# Fitting a helical minibinder to the sheet of a DUF3718 protein

An exposed β-sheet poses a mixed chemical problem: a binder must cover its nonpolar side chains while accommodating the polar and charged groups among them. The target here, a DUF3718 domain-containing protein from Cyanophyceae, presented such a face to a helical minibinder of 77 residues. All structures and binding outcomes were computed predictions, not measurements.

Target sequence: MNYLKVLPILSIFAFPAMAMAQYPIIFNHVKYVSISQESCIRRAEIAAKDSGFDSNFEPLANGAFGVNGNYSVSIRCEARRGVVFFAVAGPDNRTASNLVKRVQQSF

Starting binder: MKEKADRYVEEIKELAKEYDTPAEAAVEFYKRNNLPLSVPFLFDVMFFAQVVKMGLLTEEVVEDMKKRALKFLEKNS

Structure prediction before any mutation:
Amino acid sequence: MNYLKVLPILSIFAFPAMAMAQYPIIFNHVKYVSISQESCIRRAEIAAKDSGFDSNFEPLANGAFGVNGNYSVSIRCEARRGVVFFAVAGPDNRTASNLVKRVQQSF
Amino acid sequence: MKEKADRYVEEIKELAKEYDTPAEAAVEFYKRNNLPLSVPFLFDVMFFAQVVKMGLLTEEVVEDMKKRALKFLEKNS
């Protein structure tokens, strides 16, 4: 027997799910730092790579960007302002949340 | 195109003040302007909104965001 009995209920909610498919799920985190901008960028690059975001890796003027499968990370260093921003975007809520935690812990 | 990039930056500033989170502001900016999805630029918008919300905005940050918006417009024209 297939899953037809569940589909009618999910069909009622499918219209909002189509709208949600336009934008990835994003989790972000802010860290307060007292390191130089240069040190922040080096740590950002290492943290992204150590967390598996080494596809399409791109050192940025003020951070790092990388891809891990269907997930993207961006780390933005604003060390002169005492902050670092982390974001992970992708298709699954729990996975994106876990990845942003992993990246900021590797920082 | 430069003028449009400038207008984008001003709109993001206002949305950052209106929405509870930087992600909501960034998504709303995309919806209002019917932008093609670019994850790197979506991140740029979100981080700019975050800087605005934290009261950390400077001329340097504004100019950086204008350059990013201009690049996005040139790539997607």

The binder's third helix lay across the sheet, with F43 against target F65 and A89, M46 against target I26 and N28, and F47 against target R76 and F85. Its second helix covered target Y23, and its fourth offered E60 and D64 to the target's arginines. Each step began from the best design so far and was compared with it.

## The sheet face and its borders

With F47I in place, predicted binding was stronger than for the starting design. The phenylalanine had spread over target S74, R76, F85, F86 and A87, whereas isoleucine touched only R76 and F85. Binder R68 also moved its hydrogen bond from target N62 to the backbone of target L60. The smaller side chain may have let the helices settle more comfortably, and F47I was carried forward.

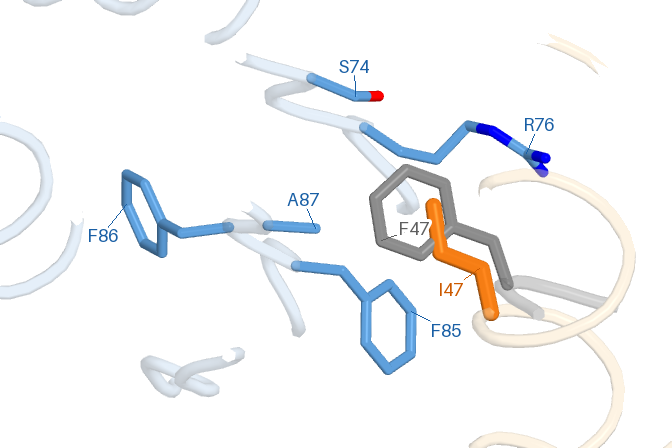
Binder F47I, with the old side chain in gray, the new one in orange, and target S74, R76, F85, F86 and A87 in blue. Only one of the repeated predictions is pictured each time, with dashes for its possible hydrogen bonds; only those that persist from model to model count as bonds in the text.

In terms of predicted binding, D44P with E60S was a large setback. Binder D44 had formed a salt bridge with target R76, and E60 with target R80 and R81, but the mutant could not be placed reliably on the target. Proline may have disrupted the third helix, although this step did not separate the mutations.

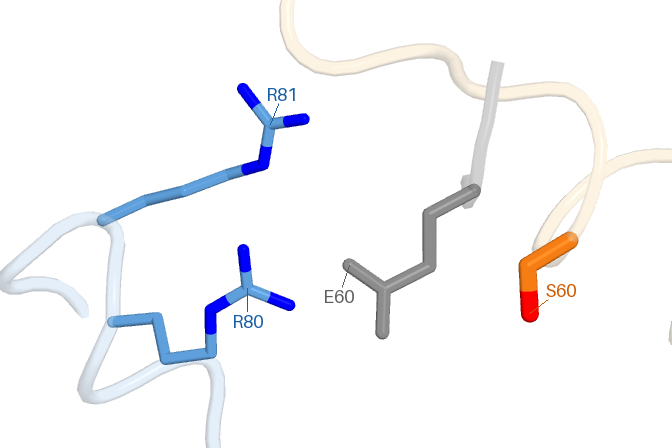
Binder E60S beside target R80 and R81.

Swapping in V39L and E60Y gave a much weaker predicted binder. In the third helix, leucine rested on target F65, which valine had only grazed. Tyrosine, however, gave up the glutamate's salt bridges and scarcely reached target R81, while binder L37 lost target P24. The closer fit at position 39 apparently could not offset the other changes.

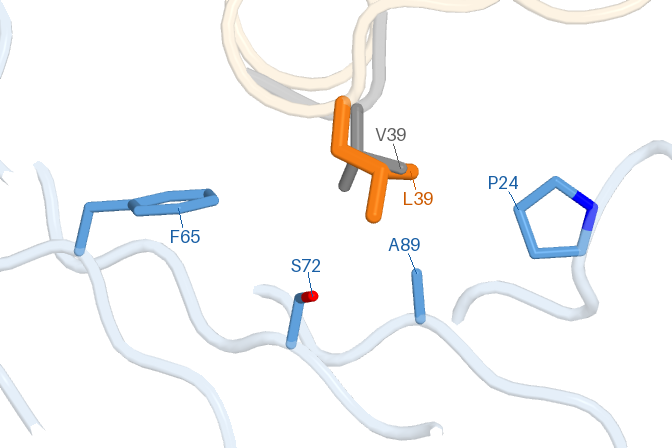
Binder V39L with target P24, F65, S72 and A89.

Owing to L56M and K71Q, the modelled complex weakened. In the binder's loop, methionine kept the leucine's contact with target V83 but lost R81. In the fourth helix, glutamine only brushed target P59 and L60, where lysine had packed. Either loss of peripheral packing could have contributed.

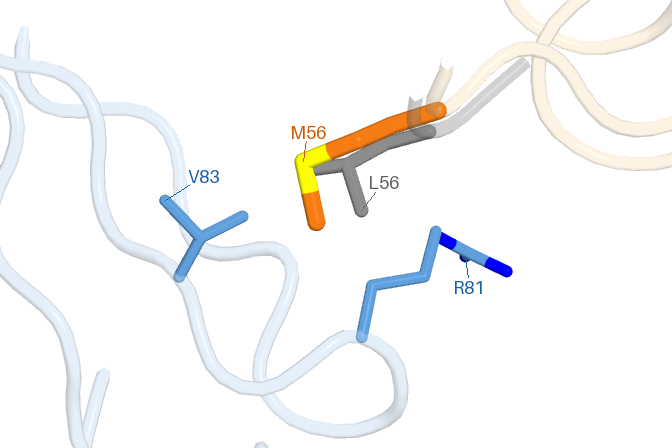
Binder L56M beside target R81 and V83.

## The fourth helix and its neighbours

With L37E and R68P in place, predicted binding was far weaker than for the best design so far, and no dependable bound arrangement emerged. Binder L37 had reached from a loop to target P24, while R68 had engaged target L60. Both a charge at a nonpolar contact and a proline within a helix were plausible causes.

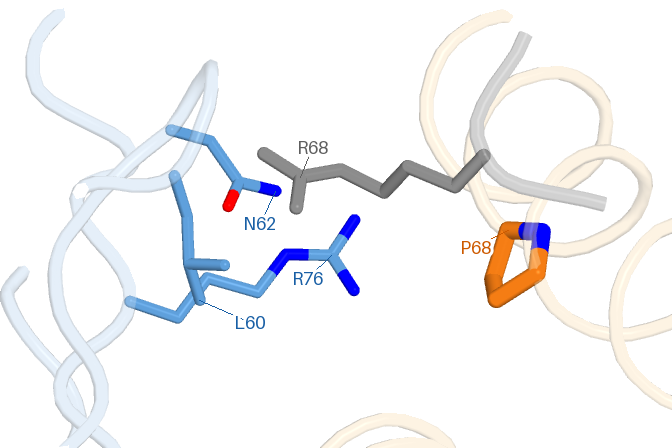
Binder R68P with target L60, N62 and R76.

For computed binding, V61R with D64H was a long step backward. In the fourth helix, V61 had leaned on target R81 and D64 had paired with target R76. The mutations added positive charge and removed negative charge near these arginines, which suggested repulsion, but the mutant's position was too uncertain to reveal new contacts.

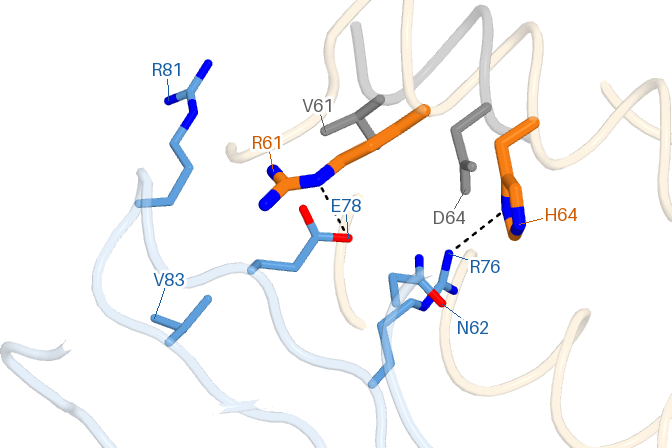
Binder V61R and D64H with target N62, R76, E78, R81 and V83.

Introducing R68E alone left a far weaker binder in the prediction. Arginine had sat near the like charge of target R76, so an acid might have seemed suitable. Yet glutamate found no lasting partner, and the packing and backbone hydrogen bond to target L60 vanished, as did binder D64's salt bridge. Arginine's reach and ability to donate hydrogen bonds probably outweighed the repulsion.

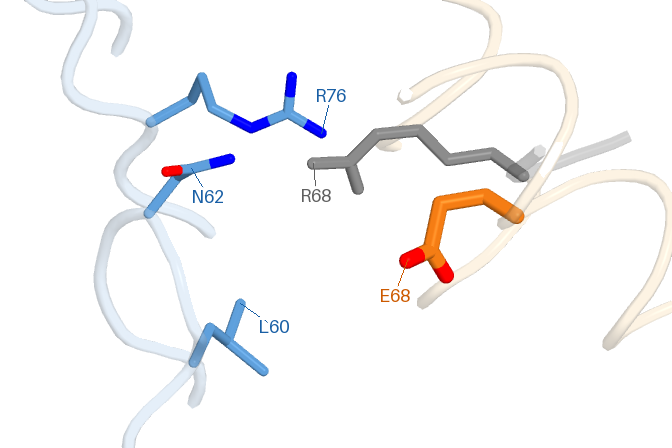
Binder R68E with target L60, N62 and R76.

## The N28 strand and the R80–R81 patch

As a result of M46Y, the predicted complex weakened greatly. Tyrosine kept the methionine's contacts with target I26 and N28 and added a hydrogen bond to N28. However, binder Q50 lost target V30, and binder R68 lost its hydrogen bond. The bulky ring may have displaced its surroundings at a cost that the new bond could not repay.

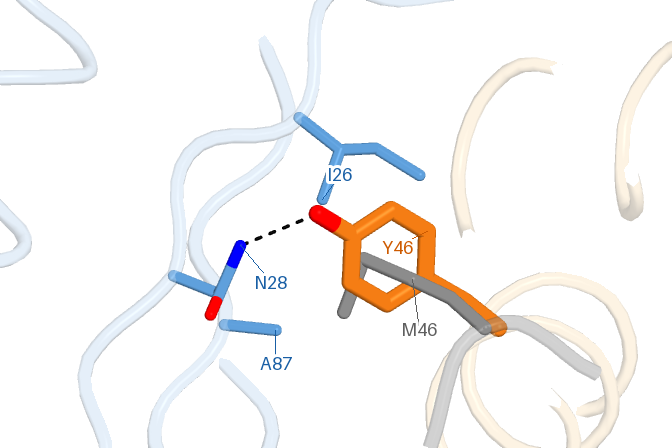
Binder M46Y with target I26, N28 and A87.

With E60I in place, computed binding fell far below that of the best design so far. Isoleucine made only glancing contact with target R80, where glutamate had bridged to R80 and R81, and binder V61 came away from R81. A nonpolar side chain seemed a poor match for this charged patch.

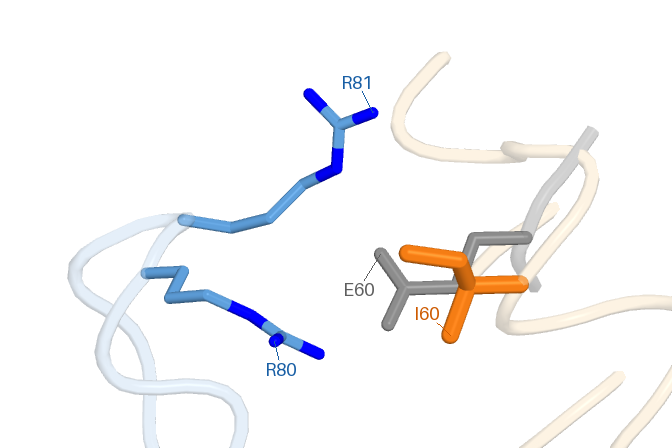
Binder E60I beside target R80 and R81.

In terms of expected binding, E60L was also a major loss. The salt bridges disappeared and leucine made no consistent target contact, while binder R68 and K71 stopped packing against the target's own L60. Together, these single mutations suggested that binder position 60 needed polarity, whichever way a nonpolar chain branched.

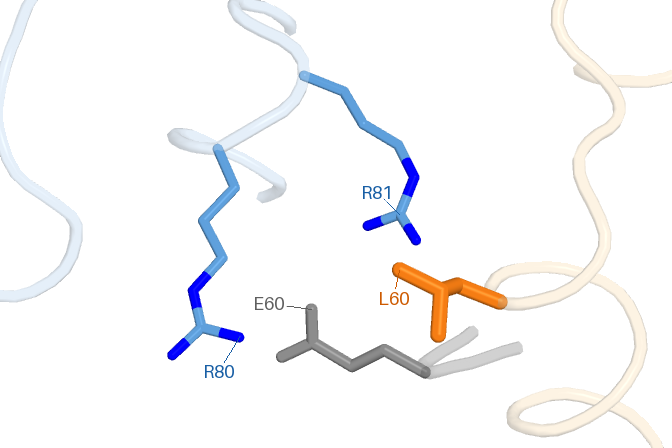
Binder E60L beside target R80 and R81.

Swapping in L37T and E60Y produced a much poorer predicted binder, with no trustworthy placement on the target. Threonine shortened the loop side chain that had covered target P24, and tyrosine removed the charge facing target R80 and R81. E60Y had again accompanied a large loss, but it was never tested alone.

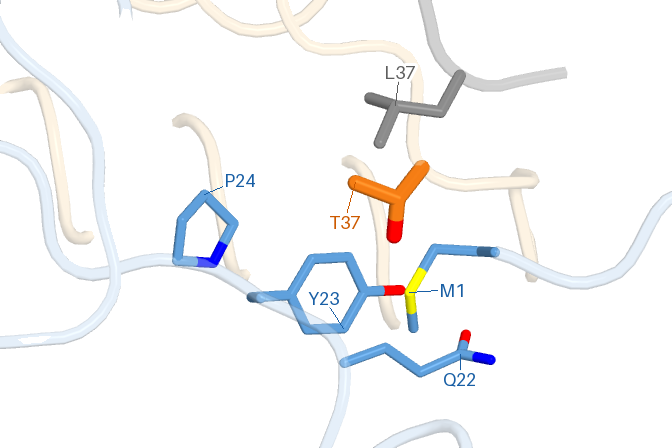
Binder L37T with target M1, Q22, Y23 and P24.

## The central strands and their flanks

Owing to I47M and V61Q, the modelled complex became far weaker. Methionine reached beyond target R76 and F85 to regain S74, F86 and A87, while glutamine traded the valine's contact with target R81 for a hydrogen bond to target E78. Meanwhile binder D44 lost its salt bridge, and binder Q50 lost target V30. Broader local contact may have come at the expense of the overall fit.

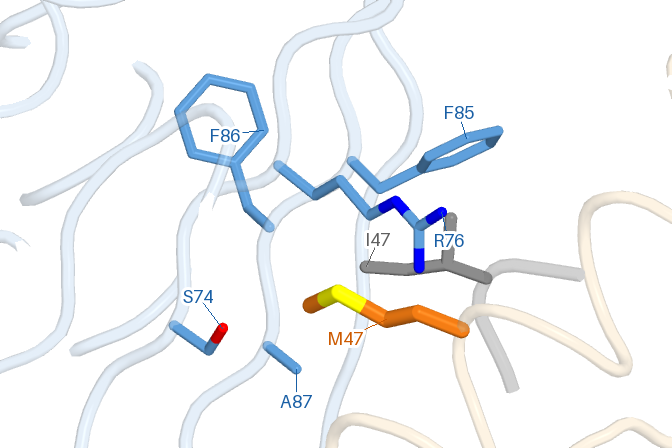
Binder I47M with target S74, R76, F85, F86 and A87.

With I47M and E60R in place, predicted binding was far weaker than for the best design so far. Methionine spread across the sheet as before, and arginine replaced the glutamate's salt bridges with a like charge near target R80. Repulsion was a reasonable explanation, although methionine's share remained unknown.

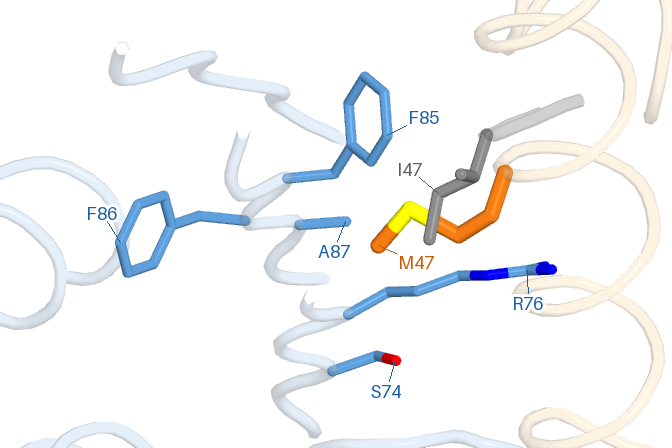
Binder I47M against target S74, R76, F85, F86 and A87.

For modelled binding, F43S was a severe setback. Phenylalanine had covered a broad patch comprising target F65, S72, V73, S74, A87, V88 and A89. With serine, the binder had no well-defined position on the target. A small polar group presumably could not replace the nonpolar bulk at this central site.

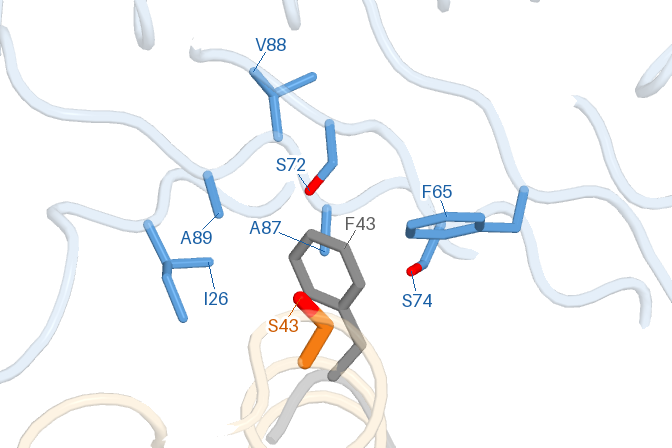
Binder F43S with target I26, F65, S72, S74, A87, V88 and A89.

Swapping in M46N yielded a stronger predicted binder. Asparagine stayed against target I26 and replaced methionine's packing on target N28 with a hydrogen bond, while binder A23 gained contact with I26. Tyrosine had also bonded to N28, so the advantage probably lay in doing so with a compact side chain. The gain came despite losses that included binder D64's salt bridge to target R76, and M46N joined F47I in the best design so far.

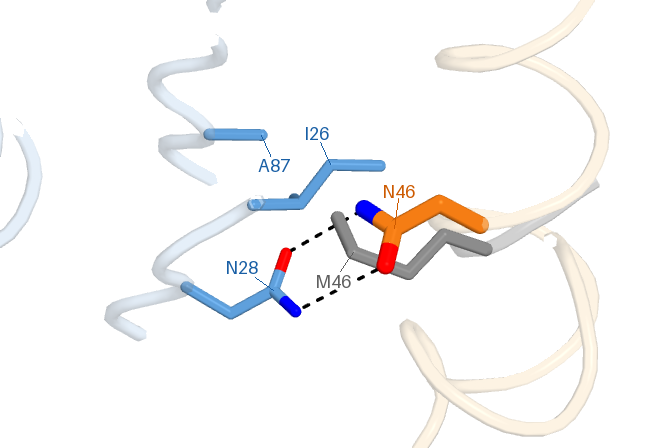
Binder M46N with target I26, N28 and A87.

After E60Q, the predicted complex held about as well as before. Glutamine lost the salt bridges and only skimmed target R80, while binder T58 gained contact with target R81 and binder R68 paired with target E58. The charge at position 60 thus seemed dispensable here, perhaps because glutamine preserved size and polarity, or because M46N was now present. The best design so far retained E60.

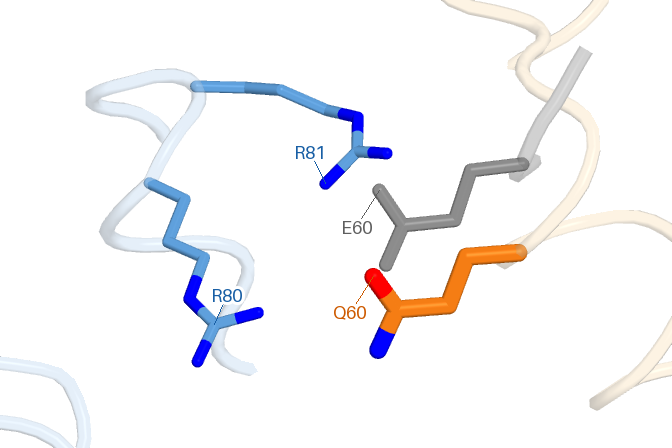
Binder E60Q beside target R80 and R81.

With Y30F and F43L in place, predicted binding was stronger than for the best design so far. In the second helix, F30 covered target Y23 as tyrosine had. Binder L43 kept target S72, V73, S74 and A89, gave up F65, A87 and V88, and gained I26. Binder I47 extended onto target S74 and A87, and binder L37 met target Y23, although E60 lost its bridge to target R81. The nonpolar side chains may have shared the surface better, but neither mutation could be credited alone. Both were kept.

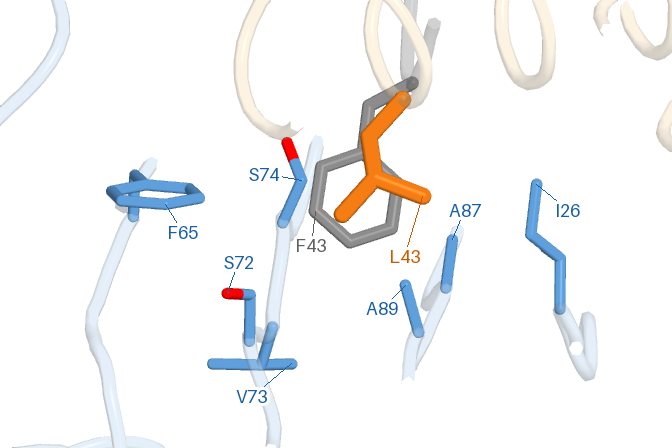
Binder F43L with target I26, F65, S72, V73, S74, A87 and A89.

## The whole interface

The best design overall combined Y30F, F43L, M46N and F47I. It was predicted to bind far better than the start, and its interface was modelled with confidence.

Final binder: MKEKADRYVEEIKELAKEYDTPAEAAVEFFKRNNLPLSVPFLLDVNIFAQVVKMGLLTEEVVEDMKKRALKFLEKNS

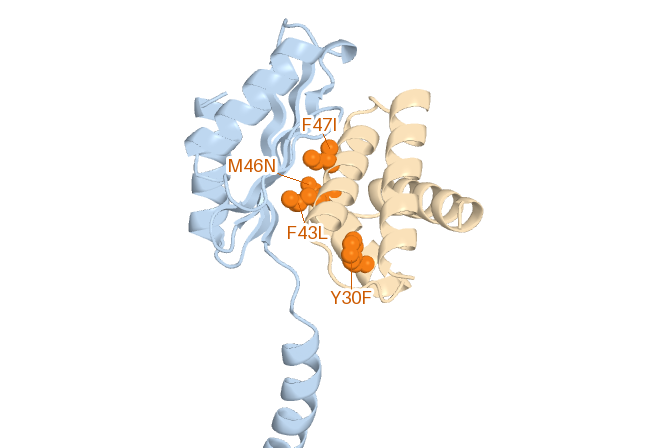
The final complex, with the target in pale blue, the binder in pale orange and the side chains that differ from the start as orange spheres.

The predictions favored a third helix carrying medium-sized nonpolar side chains at positions 43 and 47 over the target's central strands, and a compact hydrogen-bonding residue at 46 facing target N28. Around these, binder Q50, V51 and M54 covered target F85, the acidic D44 paired with target R76, and an aromatic ring at 30 joined L37 against target Y23. These surrounding roles were read from contacts and were not isolated by single mutations.

In the fourth helix, the predictions favored arginine at 68, within hydrogen-bonding reach of the target's L60–N62 loop, and glutamate or glutamine at 60, where polarity seemed to matter more than a salt bridge. They argued against a small polar residue at binder position 43, a bulky ring at 46, a nonpolar side chain at 60 and an acid at 68. On the weaker evidence of paired mutations, they also disfavored prolines in the contacting helices and added positive charge beside target R80 and R81.